Engineer: A leucine on a helix of our target, D,D-heptose 1,7-bisphosphate phosphatase, lies amid the site where a 74-residue minibinder sits.

The target sequence is: MNKRPAVFFDRDGVLNHDIGYLYRKEDFQWIDGAIQAIKYFNDHGYWVFVITNQSGVARDFYCEADVRTLHSWMNQELGRHNAHIDDFYYCPHHTEGKIEQYRADCTCRKPKPGMILKAIAEWPINLNKSFIVGDRKSDLEAAQAAGLSGFLFKGGNLYDFIKERLEHAAI

The starting binder is: RTPTERFYRRLLGDLLEAYSAAYSLGDYELAEKVQMIFVAIANLSPEDVSQELKDEGMELIERAREGLREAARR

This is the structural model for those sequences.
Amino acid sequence: MNKRPAVFFDRDGVLNHDIGYLYRKEDFQWIDGAIQAIKYFNDHGYWVFVITNQSGVARDFYCEADVRTLHSWMNQELGRHNAHIDDFYYCPHHTEGKIEQYRADCTCRKPKPGMILKAIAEWPINLNKSFIVGDRKSDLEAAQAAGLSGFLFKGGNLYDFIKERLEHAAI
Amino acid sequence: RTPTERFYRRLLGDLLEAYSAAYSLGDYELAEKVQMIFVAIANLSPEDVSQELKDEGMELIERAREGLREAARR
Repeated sequence: MNKRPAVFFDRDGVLNHDIGYLYRKEDFQWIDGAIQAIKYFNDHGYWVFVITNQSGVARDFYCEADVRTLHSWMNQELGRHNAHIDDFYYCPHHTEGKIEQYRADCTCRKPKPGMILKAIAEWPINLNKSFIVGDRKSDLEAAQAAGLSGFLFKGGNLYDFIKERLEHAAI
Repeated sequence: RTPTERFYRRLLGDLLEAYSAAYSLGDYELAEKVQMIFVAIANLSPEDVSQELKDEGMELIERAREGLREAARR
């Protein structure tokens, strides 16, 4: 079995500018360097995943179909750059959710590792060389619980940020 | 996929279900044990997972399933 390393990207605040409860492509704006970072990992034998908390579903601001529609559109846009995300994992739950179906203390909402564990169960991933890129402490906590390292993105160009970290790790 | 790879994938999937089940039951000690063994197995290639580790994983899965059955009787 040929395992490949994986990069797990948080969505809001890492791949796209975080406007709060983003669900429409018309409001979506790529973070500088995000497409370039995804393509770099596509070209270097990585699985590329998104892991994202989407409590707007539980709060009835949008539905799961809206989340999937936006993710499909993201991959269409990436395709124009010969890039892609291999799979998207989202958590629609929140303990204070308005919709009973999604009002839960689940195992998938970061900082719990459930979305990462699901990807590991579904894809042949080399965990030792895998990592998360997130903008919140909860992203790094989810990674740690799944046995992964992680980088905390603080803004700027995502590709430049990643390349600097990879160069230091290689040296 | 080989039979070893299919069993490996099934075992990880079953452990993930057990993790969620233990957590939903409030058995956080069991959930943590399941999570730890999931990560240990996932860090190994299918061929390197010892019989002892497989047996431990299966035991934790059964404990989670028994917990669900017991909760359903209440």

Analyst: Every structure and binding outcome here is a computed prediction, not an assay measurement. Each mutant is made from the incumbent, the best design so far, and compared with it.

Engineer: Should L16Q be considered a gain-of-binding mutant?

Analyst: No, it is predicted to lose a great deal of binding. Leu16, on the binder's first helix, rests against that target leucine, Leu117, and its neighbor Lys118. The mutant cannot be placed reliably, so its contacts are unknown. Presumably a polar amide is a poor partner for the hydrocarbon of those side chains.

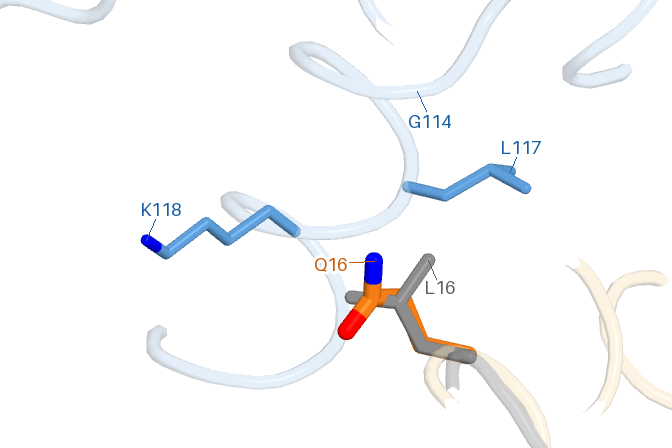
L16Q beside target Gly114, Leu117 and Lys118, with the old side chain gray, the new one orange and target residues blue. Each close-up shows one of several predicted models, with close polar atoms joined by dashes; a bond that most other predictions lack is treated as absent in the text.

Engineer: Would the R9Y mutant bind less well than the incumbent?

Analyst: No, it is predicted to bind far better, and it becomes the incumbent. On the binder's first helix, Arg9 hydrogen bonds to the backbone of target Ile120, Ala121 and Trp123. Tyrosine gives up those bonds and lies against target Met1. An uncharged packing group may suit this spot better than a charge that must shed water.

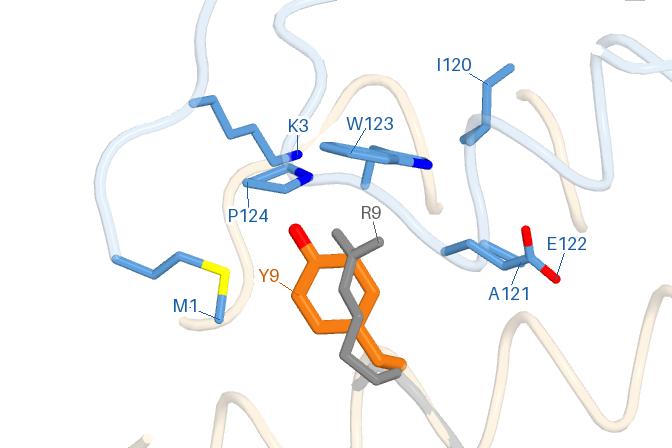
R9Y with target Met1 and the stretch from Ile120 to Pro124.

Engineer: If L12M goes into the binder, is the complex more or less stable?

Analyst: Less stable, by prediction. Leucine and methionine at this first-helix position both touch target Ala121, and the mutant even adds contacts from binder Tyr9 to target Pro124 and binder Ala42 to target Leu127. The contacts do not explain the loss.

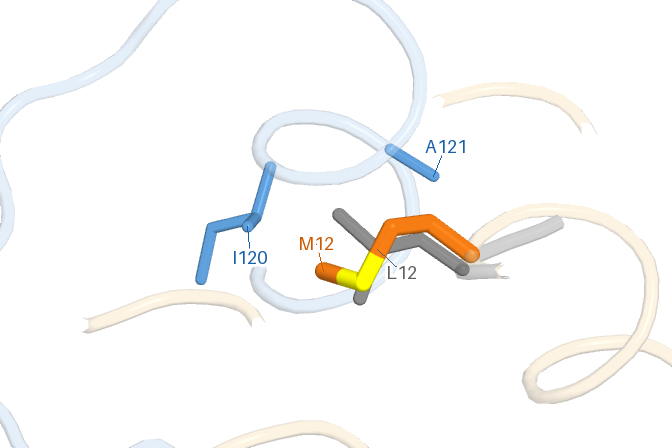
L12M next to target Ile120 and Ala121.

Engineer: What does L12F do to affinity?

Analyst: It lowers the predicted affinity. The ring still meets target Ala121, but binder Phe38 loses that residue, and binder Tyr23 loses its hydrogen bond to target Asp105. Taken with methionine, this suggests that leucine's compact, branched shape fits better than something longer or bulkier.

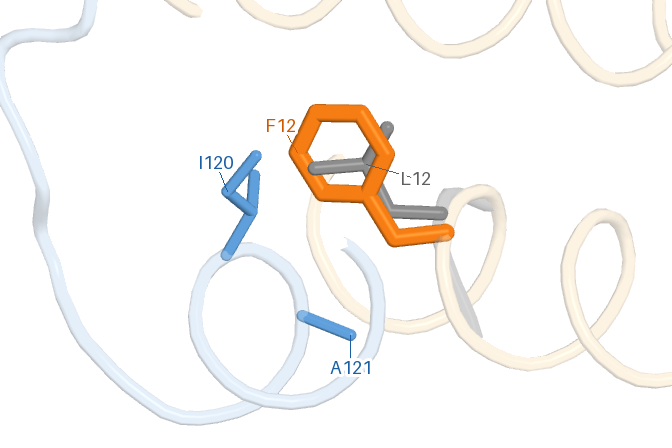
L12F next to target Ile120 and Ala121.

Engineer: Does Y19A count as a gain in binding?

Analyst: No, the computed loss is large. Tyr19, on the binder's first helix, covers target Thr107, Pro113 and Leu117, whereas alanine keeps no lasting contact. Binder Ser20 also loses its hydrogen bond to target Thr107. Binder Gln35 picks up target Leu117, which apparently cannot make up for a broad ring.

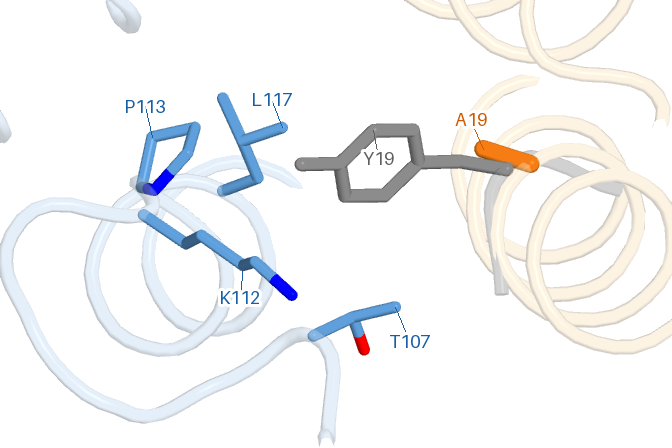
Y19A among target Thr107, Lys112, Pro113 and Leu117.

Engineer: Would L16F bind more weakly than the incumbent?

Analyst: Yes, it is expected to bind less well. Phenylalanine keeps leucine's contacts with target Leu117 and Lys118 and adds Gly114. Further along the helix, binder Glu5 and Tyr9 stop packing against target Met1, and Tyr9 meets target Pro124. The larger ring may nudge the helix out of its best fit.

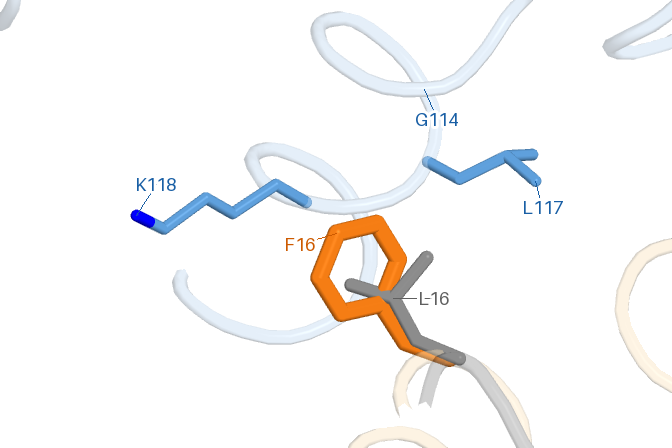
L16F beside target Gly114, Leu117 and Lys118.

Engineer: With Y9M, is the complex more or less stable?

Analyst: About equally stable in the predictions, so binder Tyr9 stays. Methionine keeps the contact with target Met1 and reaches target Glu122, while binder Tyr8 also settles against Met1. I infer that this position needs no aromatic ring, and that a sizeable uncharged side chain can serve.

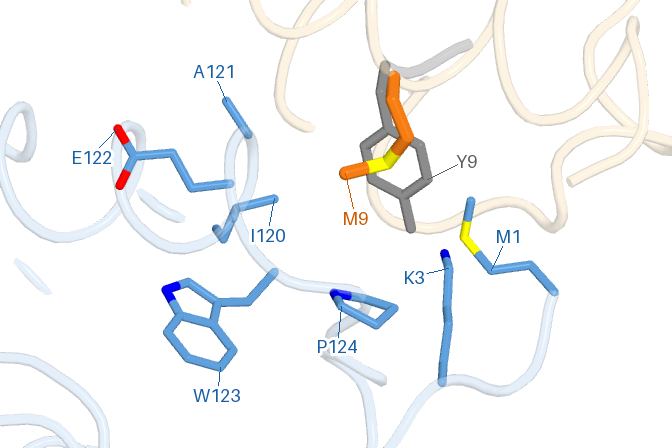
Y9M with target Met1, Ala121, Glu122 and Pro124.

Engineer: How does Y23R affect affinity?

Analyst: Predicted affinity drops sharply. Tyr23, on the binder's first helix, hydrogen bonds to target Asp105 and Lys112 and nestles against both, along with Thr107. Arginine still touches Thr107 and Lys112, but loses the bonds and brings its positive charge near that lysine's. Repulsion probably adds to the cost.

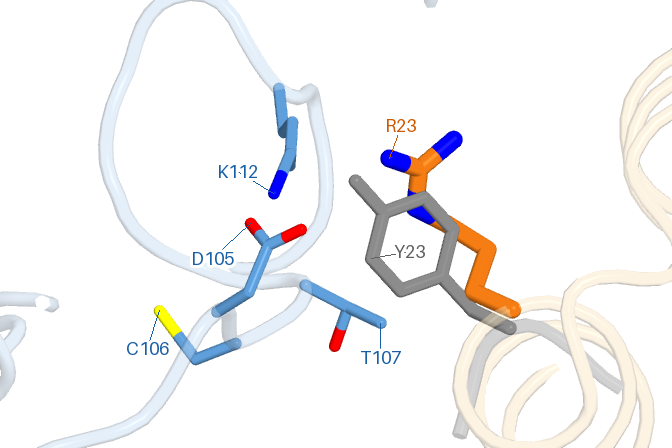
Y23R facing target Asp105, Thr107 and Lys112.

Engineer: Is Y23L a gain-of-binding replacement?

Analyst: No, modelled binding is far weaker. Of tyrosine's target partners, leucine retains only Thr107. Binder Ser20 loses its bond to that threonine, and binder Tyr9 leaves target Met1. Since a neutral replacement also costs so much, tyrosine's combination of ring and hydroxyl seems to be what suits this polar patch.

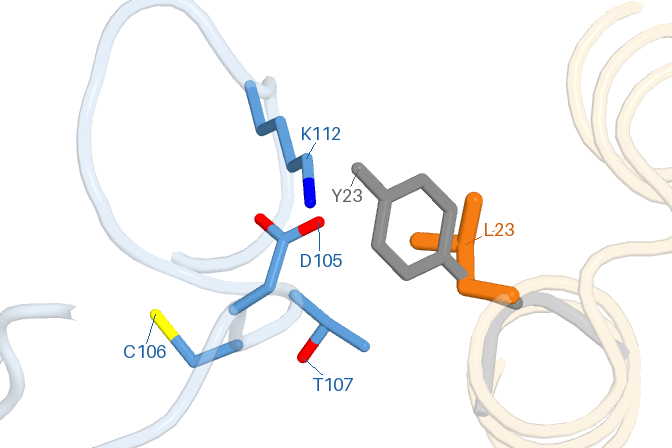
Y23L facing target Asp105, Thr107 and Lys112.

Engineer: Would Q35M bind less well than the incumbent?

Analyst: Yes, far less well, according to the prediction. Gln35, on the binder's second helix, hydrogen bonds to the backbone of target Ala145. Methionine instead leans on target Pro113 and Leu117. The added nonpolar contact apparently cannot replace a directional bond that may help position the helix.

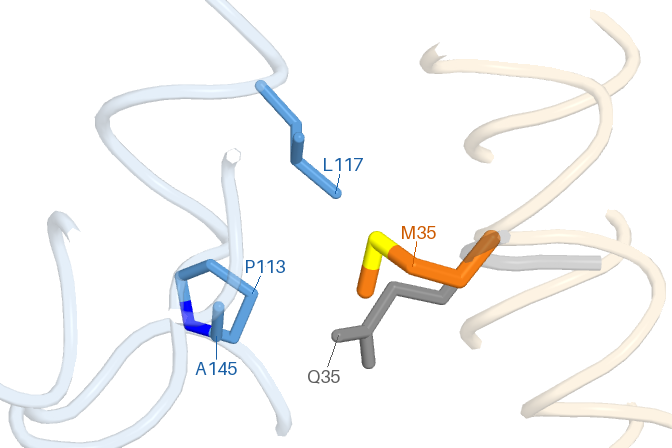
Q35M near target Pro113, Leu117 and Ala145.

Engineer: Does R73E leave the complex more or less stable?

Analyst: Computed stability is about the same, and the incumbent stays. Position 73 is on the binder's third helix, where neither side chain makes sustained contact with the target. Binder Glu5 and Tyr9 lose their packing against target Met1, and Tyr9 meets target Pro124. The same shifts accompany L16F, so they are unlikely to explain that loss alone.

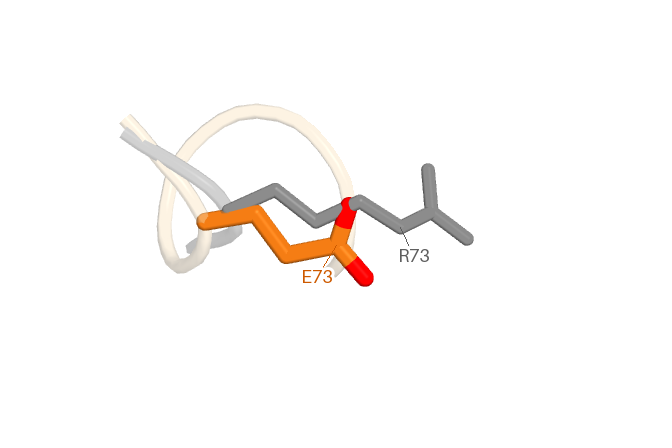
R73E, with no target residue close enough to be drawn.

Engineer: What does R1K do to affinity?

Analyst: Nothing meaningful; predicted affinity holds steady, so the replacement is not kept. At the binder's amino terminus, arginine and lysine both touch target Met1, and binder Tyr9 gains target Pro124. One long, positive side chain seems to stand in for the other.

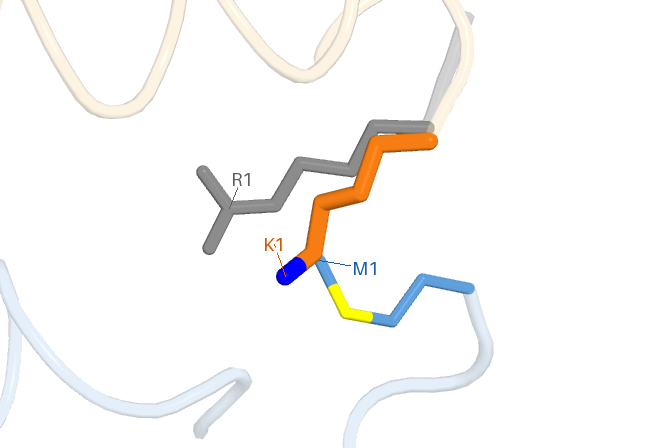
R1K beside target Met1.

Engineer: Should Y19I be considered a gain in binding?

Analyst: No, it brings a large predicted loss. Where tyrosine spreads over target Thr107, Pro113 and Leu117, isoleucine only grazes Thr107 and Leu117. Binder Tyr23 also loses its hydrogen bonds to target Asp105 and Lys112, and its packing against Asp105. Together with alanine, this suggests that being nonpolar is not enough without the ring's reach.

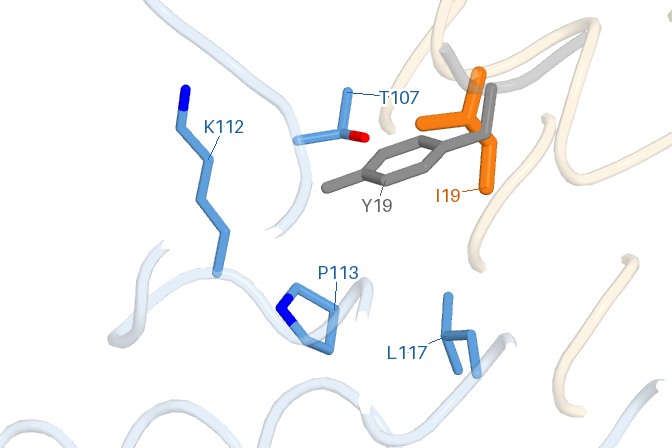
Y19I among target Thr107, Lys112, Pro113 and Leu117.

Engineer: Would F38Y bind less well than the incumbent?

Analyst: Yes, its expected binding is far weaker. Phe38, on the binder's second helix, sits against target Leu117, Ile120 and Ala121. Tyrosine hydrogen bonds to the backbone of Leu117 and Ala121 but packs only against Leu117 and Ile120, and binder Tyr23 loses its bond to target Asp105. Fitting a hydroxyl into this nonpolar spot probably costs more than the new bonds return.

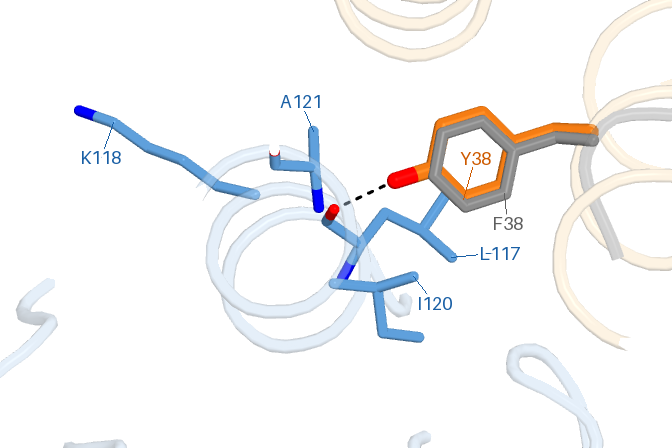
F38Y against target Leu117, Ile120 and Ala121.

Engineer: If N43K goes in, is the complex more or less stable?

Analyst: More stable as modelled, and this mutant, which also carries R9Y, becomes the incumbent. Asn43, at the end of the binder's second helix, touches target Leu127. Lysine keeps that contact, extends to target Asn128 and Gly147, and hydrogen bonds to Asn128 through its own backbone. No salt bridge appears, so the benefit may owe more to length than to charge.

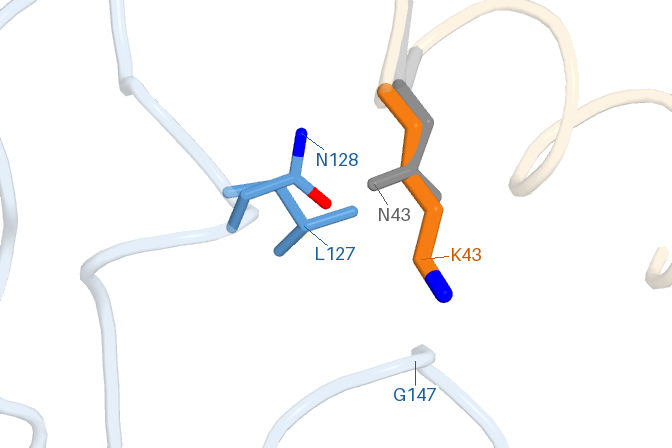
N43K near target Leu127, Asn128 and Gly147.

Engineer: What does S45D do to affinity?

Analyst: Predicted affinity hardly moves, and the incumbent stands. In the binder loop after the second helix, serine and aspartate alike only brush target Lys3. Opposite charges can attract, but so glancing an approach is probably screened by water.

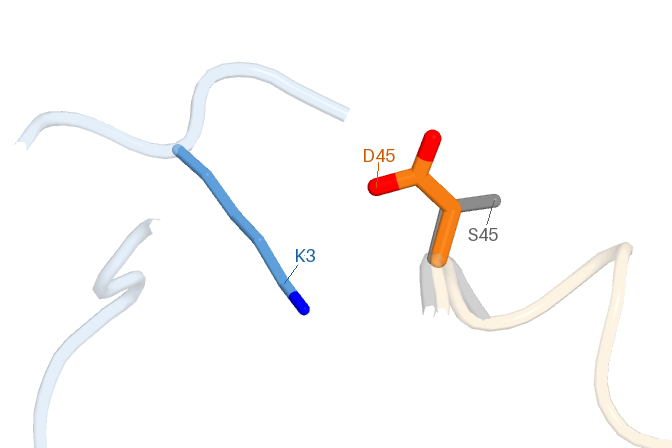
S45D near target Lys3.

Engineer: Which design is best overall?

Analyst: The one carrying R9Y+N43K. Its interface is modelled with confidence, and it is predicted to bind far better than the start.

Its sequence is: RTPTERFYYRLLGDLLEAYSAAYSLGDYELAEKVQMIFVAIAKLSPEDVSQELKDEGMELIERAREGLREAARR

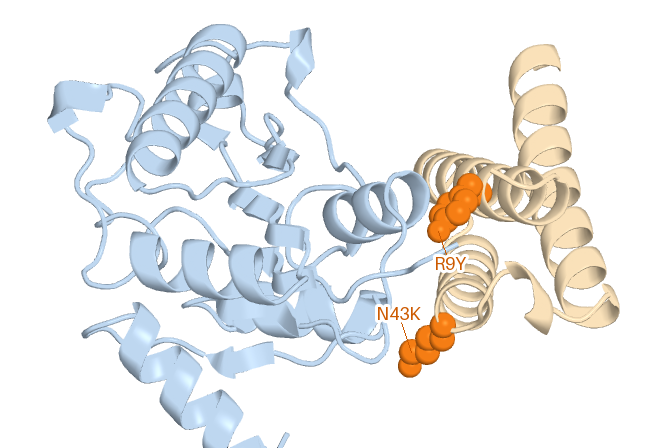
The whole final complex, with the target pale blue, the binder pale orange and the R9Y+N43K side chains as orange spheres.

Engineer: What does this target want from a binder?

Analyst: The predictions favor closely fitted nonpolar packing around target Leu117 and Ala121, supplied by binder Leu12, Leu16, Phe38 and the ring of Tyr19. Around that core they favor specific hydrogen bonds, from binder Tyr23 to target Asp105 and Lys112, and from binder Gln35 to the backbone of target Ala145. They prefer tyrosine or methionine to arginine at binder position 9, and lysine to asparagine at 43, while tolerating the replacements tried at 1, 45 and 73.

On the binder, they weigh against longer or bulkier residues at 12, a polar or larger one at 16, smaller ones at 19 and a hydroxyl at 38. They also disfavor placing a positive charge beside target Lys112, or trading the hydrogen bonds of binder positions 23 and 35 for nonpolar contact alone.